The target is a bacterial toxin of the RelE/ParE family, from a type II toxin-antitoxin system.

Target sequence: MAYAISYAASAATTLRKLGQRTARRLREAIGKLARAPRPPGFIQLKGGAGEMRIWVGDHRVIYEILDGEPVIMVPRIGHRREVYR

Starting nanobody sequence: QVQLQESGGGLVQPGGSLRLSCAASGSVSGIESIGWYRQPPGKQREWVATINSDGTTYYADSVKGRFAISRDNAKNTVYLQMNDLKPEDTAVYYCNAALRDDNSWGQGTQVTVSS

A model of the two together, with the target as the first chain:
């Protein structure tokens, strides 16, 4: 029932570069996805890849639910002010 | 600034049906998806169903085949048709609008399924 959490290298690097308090908030919120992968405010992003987004403070977390594993993959974490494609 | 108003909750017997409404007002063009969540007595809130802006729908396993989410864009209203209701569906039901930078909640509507 619970998903494992896996970070892509770029997302893990982003977490390591953030301040201690911000990184803790992000890890806690991402950890909750393991049991509740569609929290309030989530969206499924357009583009057909199945990626989803949540906000944690000023940061967006991009993730994907891989039901067959089961795994939550986190390919990207970015600040709200960053332009994204 | 999006305001959401739920309605349609009530008391129903097992096997019965209800239709919940979530009417959105304010800056509605910024809504990217509308989801229904529920909080059973003494339990944490859980996701029920979502409809994206492109009309694609998703459901929690516990409600698949019994609930249907739909949207009337002319009325800025999302509906949750709940069929074959069970005592385990008893909860306060909330709608949530996901926006680019934020999300917004309705006030909730009580659904009680009891014999």
């Amino acid at each position: 029932m619970a998903y494992a959490i896996s970070y892509a290298a770029s997302a893990a690097t982003t977490l390591r570069k953030l301040g201690q308090r911000t990184a803790r908030r992000l890890r806690e919120a991402i950890g909750k996805l393991a049991r509740a992968p569609r929290p309030p405010g989530f969206i499924q992003l357009k583009g057909g890849a199945g990626e989803m987004r949540i906000w944690v403070g000023d940061h967006r977390v991009i993730y994907e639910i891989l039901d067959g594993e089961p795994v939550i993959m986190v390919p990207r974490i970015g600040h709200r002010r960053e332009v994204y494609r | 600034q999006v305001q959401l108003q739920e309605s349609g909750g009530g008391l129903v017997q097992p096997g019965g049906s209800l239709r919940l409404s979530c009417a959105a007002s304010g800056s509605v063009s910024g809504i990217e998806s509308i989801g229904w969540y529920r909080q059973p007595p003494g339990k944490q809130r859980e996701w029920v169903a979502t409809i994206n802006s492109d009309g694609t729908t998703y459901y929690a396993d516990s409600v698949k085949g019994r609930f249907a989410i739909s949207r009337d864009n002319a009325k800025n209203t999302v509906y949750l048709q709940m069929n074959d209701l069970k005592p385990e569906d008893t909860a306060v039901y909330y709608c949530n609008a996901a926006l680019r930078d934020d999300n917004s909640w309705g006030q909730g509507t009580q659904v009680t399924v009891s014999s």

The site centres on a target loop running from Arg38 to Lys46. It also takes in the strand residues Arg53 and Trp55 and the loop residues Gly57, Asp58 and Arg80. Numbering is sequential along each chain, with no antibody scheme applied.

All structures and binding effects here are computed, and only experiments could confirm them. Each variant is built on the incumbent, the best design so far, and compared with it.

Q: What does Thr50→Gln do in the nanobody's CDR2?

A: Computed binding goes up sharply, and this variant becomes the incumbent. Threonine only packs against target Phe42. Glutamine keeps that contact and hydrogen-bonds to the backbone of Phe42 and Gln44, so its longer reach and amide tip probably suit this exposed stretch of main chain. Binder Asn52 also gains a bond to the Gln44 backbone, and binder Arg100 settles against target Trp55 and Arg80, although some contacts with target Arg38, Pro39 and Pro40 are lost.

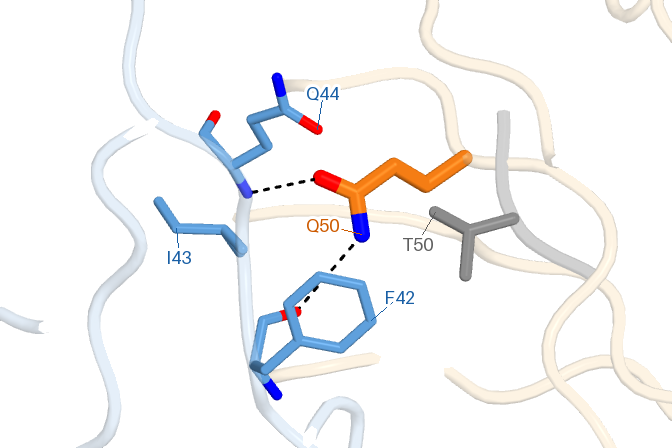
Thr50→Gln beside target Phe42, Ile43 and Gln44, with the old side chain gray, the new one orange and target residues blue. Dashes in these pictures mark polar contacts in a single prediction; a bond that most other predictions lack is treated as absent in the text.

Q: How does Asn103→Tyr, in CDR3, fare?

A: The edit is predicted to be neutral and is not kept. Asparagine rests on target Pro40, while the larger ring covers Gly41 as well. Binder Asn96 gains contacts with the same pair, and binder Asp101 meets target Trp55, yet the extra contact brings no clear advantage.

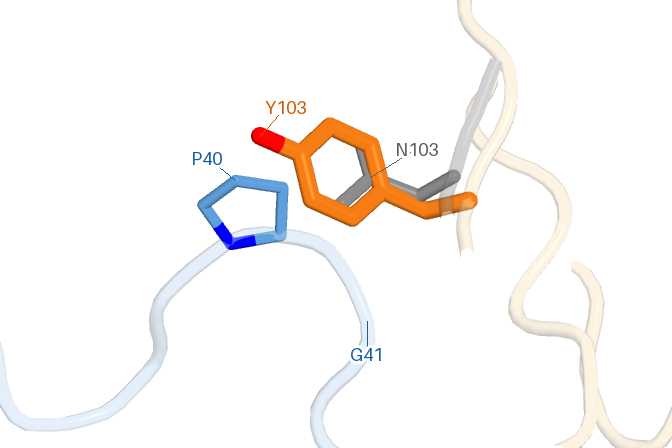
Asn103→Tyr with target Pro40 and Gly41.

Q: What follows from Tyr58→Asn/Asn96→Trp/Asn103→Phe, spanning CDR2 and CDR3?

A: Computed binding drops steeply, so the incumbent stays. In the incumbent, Tyr58 lies against target Gln44, Asn96 grazes Pro40 and Gly41, and Asn103 sits on Pro40. The variant has no reliable pose to inspect. Removing one ring or crowding others onto the target loop could be responsible, but the edits cannot be separated here.

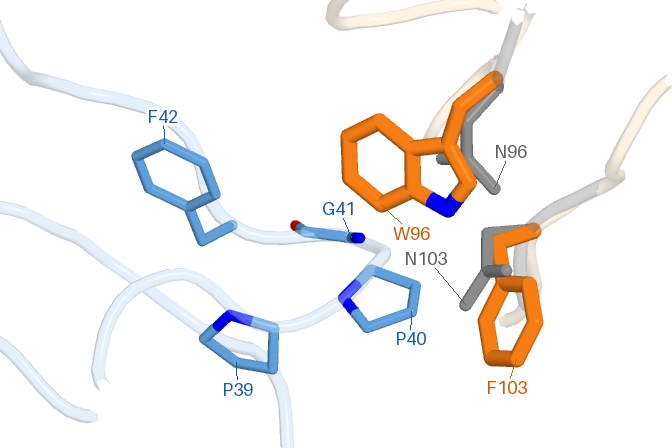
Asn96→Trp and Asn103→Phe, overlaid on the incumbent's pose, near target Pro39, Pro40, Gly41 and Phe42.

Q: What happens with Asp101→Glu in CDR3?

A: Computed binding holds about level, and the edit is set aside. Aspartate only brushes target Gly57. The longer glutamate reaches target Arg80, packing against it and forming a salt bridge, but it also approaches the negative charge of target Asp58. Attraction and repulsion may roughly cancel.

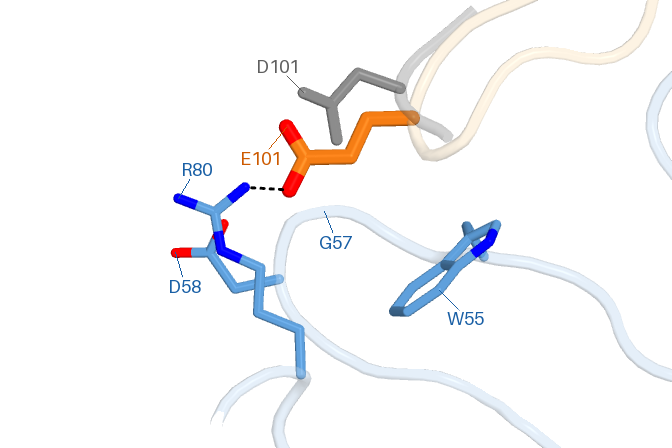
Asp101→Glu among target Trp55, Gly57, Asp58 and Arg80.

Q: What is the effect of Tyr58→Met in CDR2?

A: It is predicted to be strongly deleterious and is discarded. Tyrosine packs against target Gln44, whereas the methionine variant cannot be placed with confidence. A flexible, greasy chain is apparently a poor substitute for a flat, rigid ring with a polar tip.

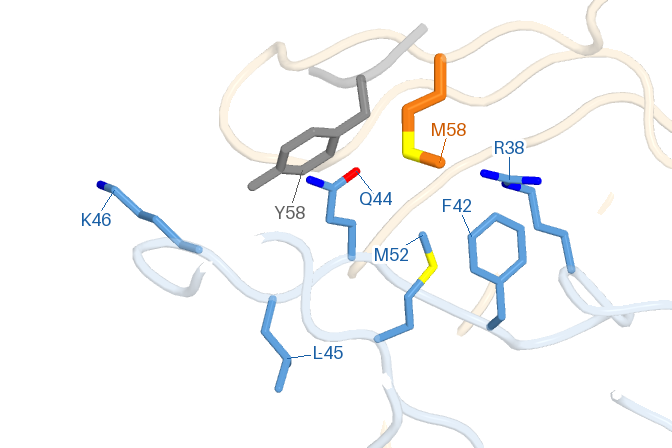
Tyr58→Met with target Arg38, Phe42, Gln44, Leu45, Lys46 and Met52.

Q: Where does Thr56→Ser, in CDR2, leave the design?

A: Computed binding goes up, making this the new incumbent. The edit removes a methyl group and keeps the hydroxyl, and both residues make only glancing contact with target Lys46. Framework Tyr37 of the binder regains its packing on target Pro39, but the contacts do not clearly explain the gain.

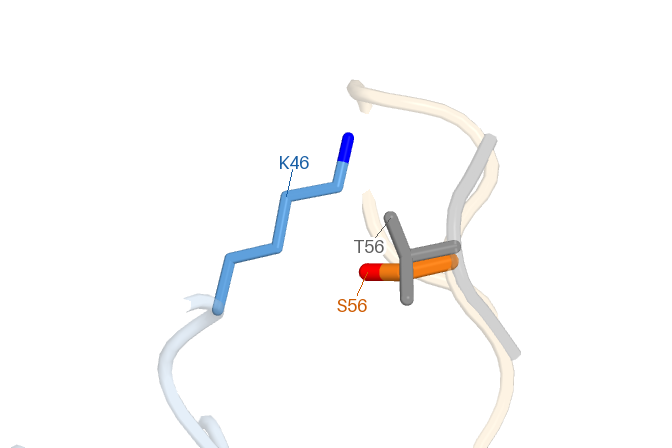
Thr56→Ser next to target Lys46.

Q: How does the design respond to Tyr58→Ser in CDR2?

A: Computed binding goes down by a wide margin, and tyrosine stays. Serine still packs on target Gln44, so merely touching that residue is not enough. Since serine offers a hydroxyl too, the likely loss is the reach and broad face of the aromatic ring.

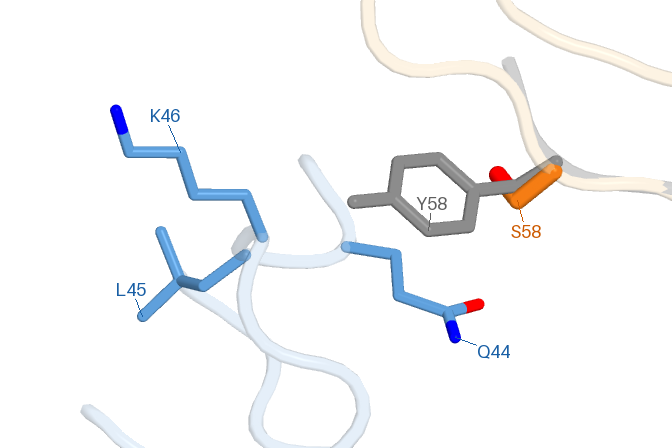
Tyr58→Ser beside target Gln44, Leu45 and Lys46.

Q: What comes of Glu32→Ala in CDR1?

A: The edit is predicted to be deleterious and is dropped. Glutamate forms a salt bridge with target Arg53, hydrogen-bonds to Trp55 and packs against Ile43. Alanine retains only a faint touch on Ile43. This patch seems to reward an acidic side chain long enough to reach its polar partners.

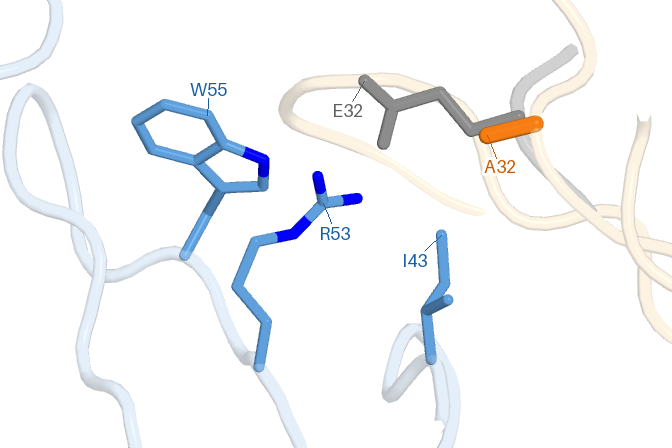
Glu32→Ala with target Ile43, Arg53 and Trp55.

Q: What does Asn103→Tyr do in CDR3 now that the incumbent carries Ser56?

A: Its predicted effect is again neutral, so the incumbent is unchanged. As before, the ring extends the contact from target Pro40 to Gly41. Binder Gln50 picks up packing on target Ile43, while binder Arg100 loses its packing on target Arg80. Tyrosine appears to fit here without adding much by itself.

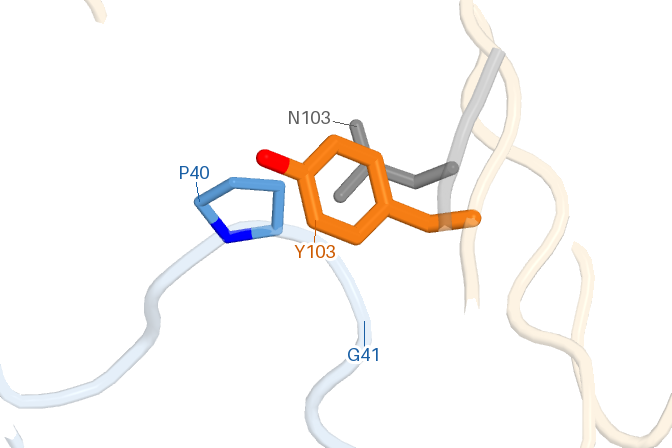
Asn103→Tyr in the Ser56 background, with target Pro40 and Gly41.

Q: What about Gln50→Thr, which restores the starting residue in CDR2?

A: Computed binding falls sharply, and Gln50 is retained. Threonine gives up the hydrogen bonds to the backbone of target Phe42 and Gln44 and hardly contacts Phe42 at all. Elsewhere, binder Glu32, Ser33 and Arg100 lose contacts, while Tyr37 and Asn96 gain some. The reversal supports the idea that glutamine's backbone bonds help seat the whole nanobody.

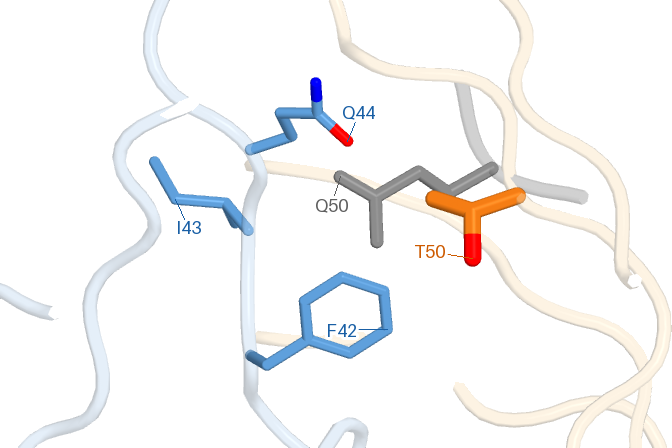
Gln50→Thr beside target Phe42, Ile43 and Gln44.

Q: How does Ser33→Trp/Gln50→Leu/Asn103→Tyr, with an edit in each CDR, turn out?

A: The combination is predicted to be highly deleterious and is not carried forward. No dependable pose emerges. Tryptophan puts a bulky ring where little Ser33 fits against target Ile43, and leucine's side chain cannot make glutamine's backbone bonds. Tyr103 is tolerated alone, so suspicion falls on the other edits, though neither is isolated.

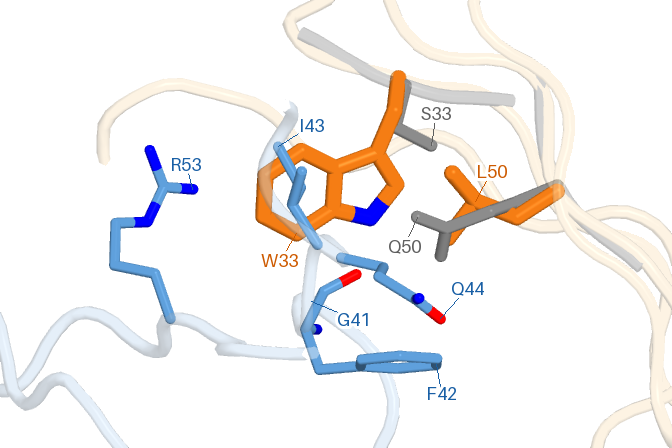
Ser33→Trp and Gln50→Leu, overlaid on the incumbent's pose, with target Gly41, Phe42, Ile43, Gln44 and Arg53.

Q: What does Asn96→Phe bring to CDR3?

A: Computed binding barely moves, and asparagine stays. Phenylalanine packs on target Pro40 and Gly41, which asparagine only skims. However, binder Tyr37, Ala98 and Asn103 lose their packing on Pro39, Gly41 and Pro40, respectively. The ring seems to take over contact that its neighbours were already supplying.

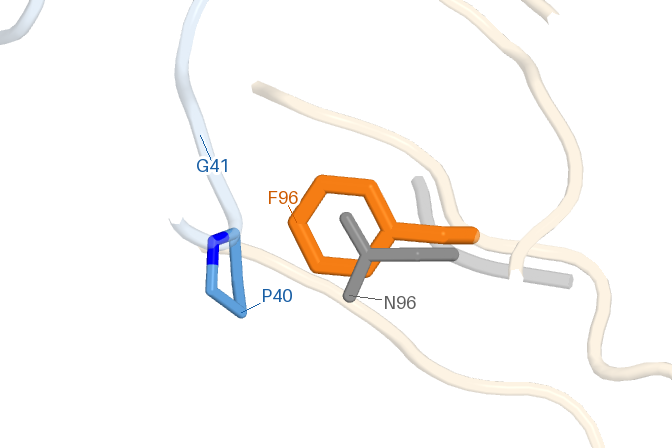
Asn96→Phe against target Pro40 and Gly41.

Q: What is the result of Arg100→Ile in CDR3?

A: This edit is predicted to be neutral, leaving the incumbent in place. Both side chains pack on target Trp55 and Arg80. Isoleucine gives up a salt bridge to target Asp58 but also removes a positive charge from beside Arg80, perhaps an even trade. Binder Asp101 gains packing and a backbone hydrogen bond at target Gly57, and binder Gln50 gains contact with Ile43.

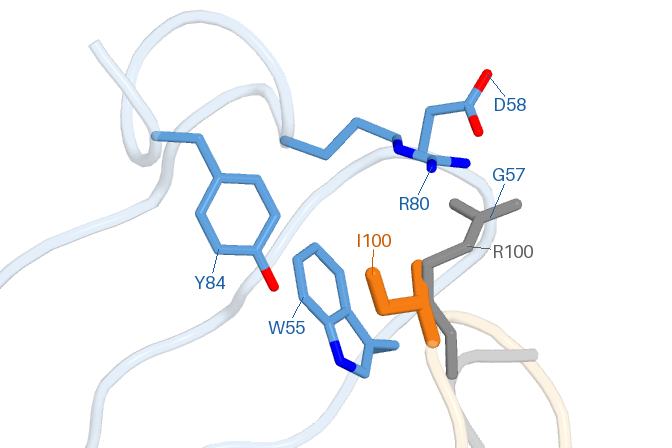
Arg100→Ile among target Trp55, Gly57, Asp58, Arg80 and Tyr84.

Q: What happens when Glu32→Thr/Gln50→Phe/Asp101→Gln alters all three CDRs?

A: Computed binding goes far down, and the variant is rejected. Its pose is too uncertain to read. The edits remove the acid that pairs with target Arg53 and the amide that holds the backbone of Phe42 and Gln44, while Asp101 has little contact to lose. Earlier variants make positions 32 and 50 plausible causes, but their shares are unknown.

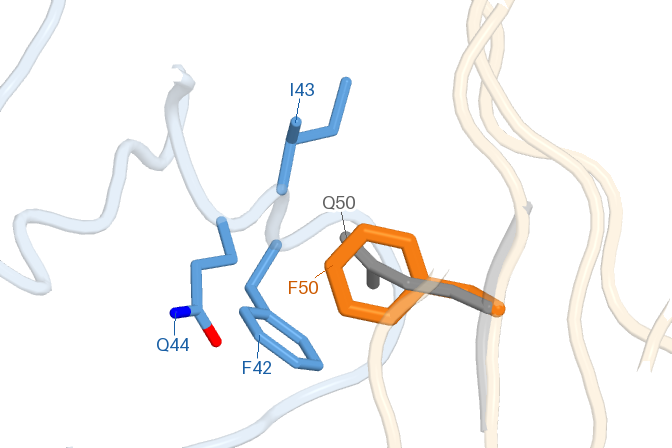
Gln50→Phe, overlaid on the incumbent's pose, beside target Phe42, Ile43 and Gln44.

Q: How does Gln50→Trp fare in CDR2?

A: A strongly deleterious effect is predicted, so glutamine remains. The variant yields no trustworthy pose. Tryptophan is probably too bulky and rigid to reproduce the bonds to the backbone of target Phe42 and Gln44. With the smaller threonine also doing poorly, the position appears to need the right polar groups at the right distance.

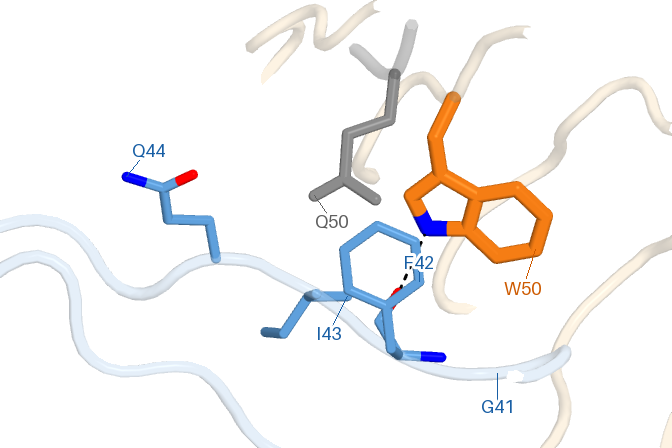
Gln50→Trp with target Gly41, Phe42, Ile43 and Gln44.

Q: What does Tyr58→Arg do in CDR2?

A: Computed binding declines steeply, and the incumbent stands. No convincing pose replaces the one in which tyrosine lies on target Gln44. Repulsion from nearby target Lys46 could contribute, but uncharged methionine and serine also fare badly, so loss of the ring is the simpler inference.

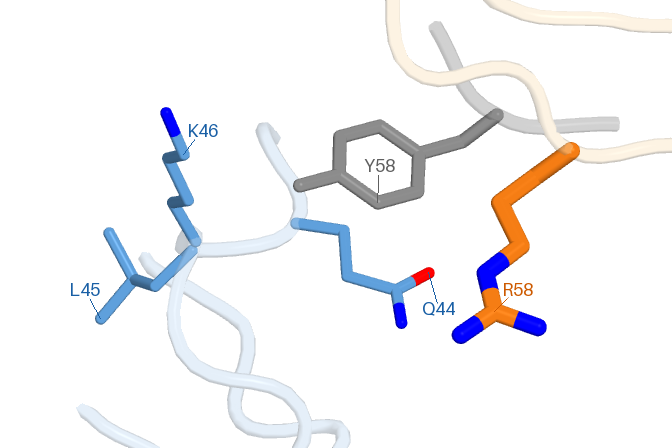
Tyr58→Arg near target Gln44, Leu45 and Lys46.

Q: What follows from Leu99→Ala/Asp101→Arg/Asn103→Tyr, all in CDR3?

A: Together the edits are predicted to be beneficial, and all three enter the incumbent. Position 99 has no lasting target contact before or after. Where Asp101 only grazes target Gly57 and Arg80, Arg101 packs on Trp55 and Arg80 and forms a salt bridge with Asp58, despite the like charge on Arg80. Tyr103 covers target Pro40 and Gly41, and binder Asn96 gains packing on Pro40 and a bond to the Gly41 backbone.

Meanwhile, binder Glu32 and Arg100 lose their contacts with target Trp55, and Arg100 no longer sits close to Arg80's charge. Arg101 may be taking over its neighbour's role to better effect. Tyr103 alone is neutral, but nothing isolates the other edits, so the credit belongs to the set.

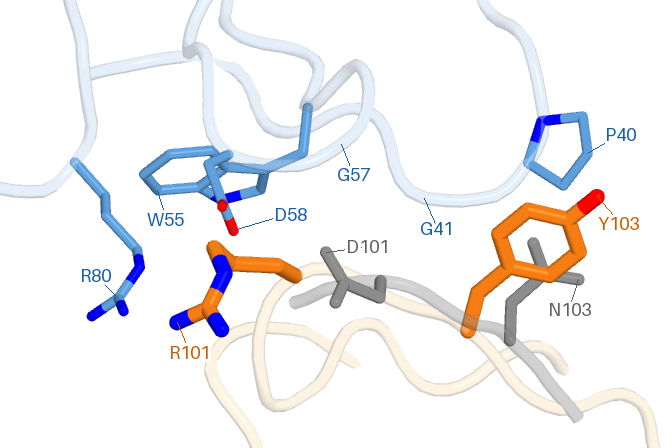
Asp101→Arg and Asn103→Tyr with target Pro40, Gly41, Trp55, Gly57, Asp58 and Arg80.

That variant is the best design overall. It carries Thr50→Gln/Thr56→Ser/Leu99→Ala/Asp101→Arg/Asn103→Tyr, its modelled interface is confident, and its computed binding is far above that of the start.

Final sequence: QVQLQESGGGLVQPGGSLRLSCAASGSVSGIESIGWYRQPPGKQREWVAQINSDGSTYYADSVKGRFAISRDNAKNTVYLQMNDLKPEDTAVYYCNAAARRDYSWGQGTQVTVSS

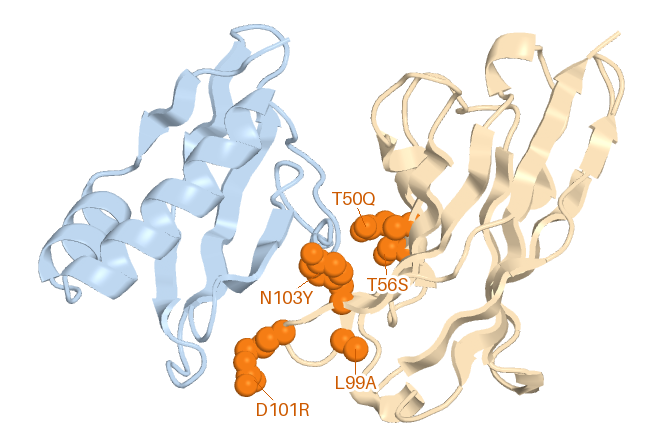
The final complex, with the target pale blue, the binder pale orange and side chains that differ from the start as orange spheres.

The predictions chiefly favor a binder that holds the target loop around Phe42 and Gln44. That means glutamine at binder position 50 to hydrogen-bond to the backbone, supported by Asn52, and tyrosine at 58 to lie against Gln44. They also favor glutamate at 32, opposite target Arg53, and serine over threonine at 56, for reasons that remain unclear.

The binder's framework residues Tyr37, Trp47 and Trp105 provide aromatic cover for target Arg38, Pro39, Pro40 and Phe42. CDR3 is more permissive: a ring added at 96 or 103 alone is predicted to be neutral. Arginine at 101, reaching target Trp55 and Asp58, is favored in the company of Ala99 and Tyr103.

The edits to avoid, according to the predictions, are shortening Gln50 or replacing it with a bulky hydrophobe, removing the ring at 58, and stripping the acid from 32. Added packing alone, or a salt bridge that brings a like charge with it, should not be counted on to improve computed binding.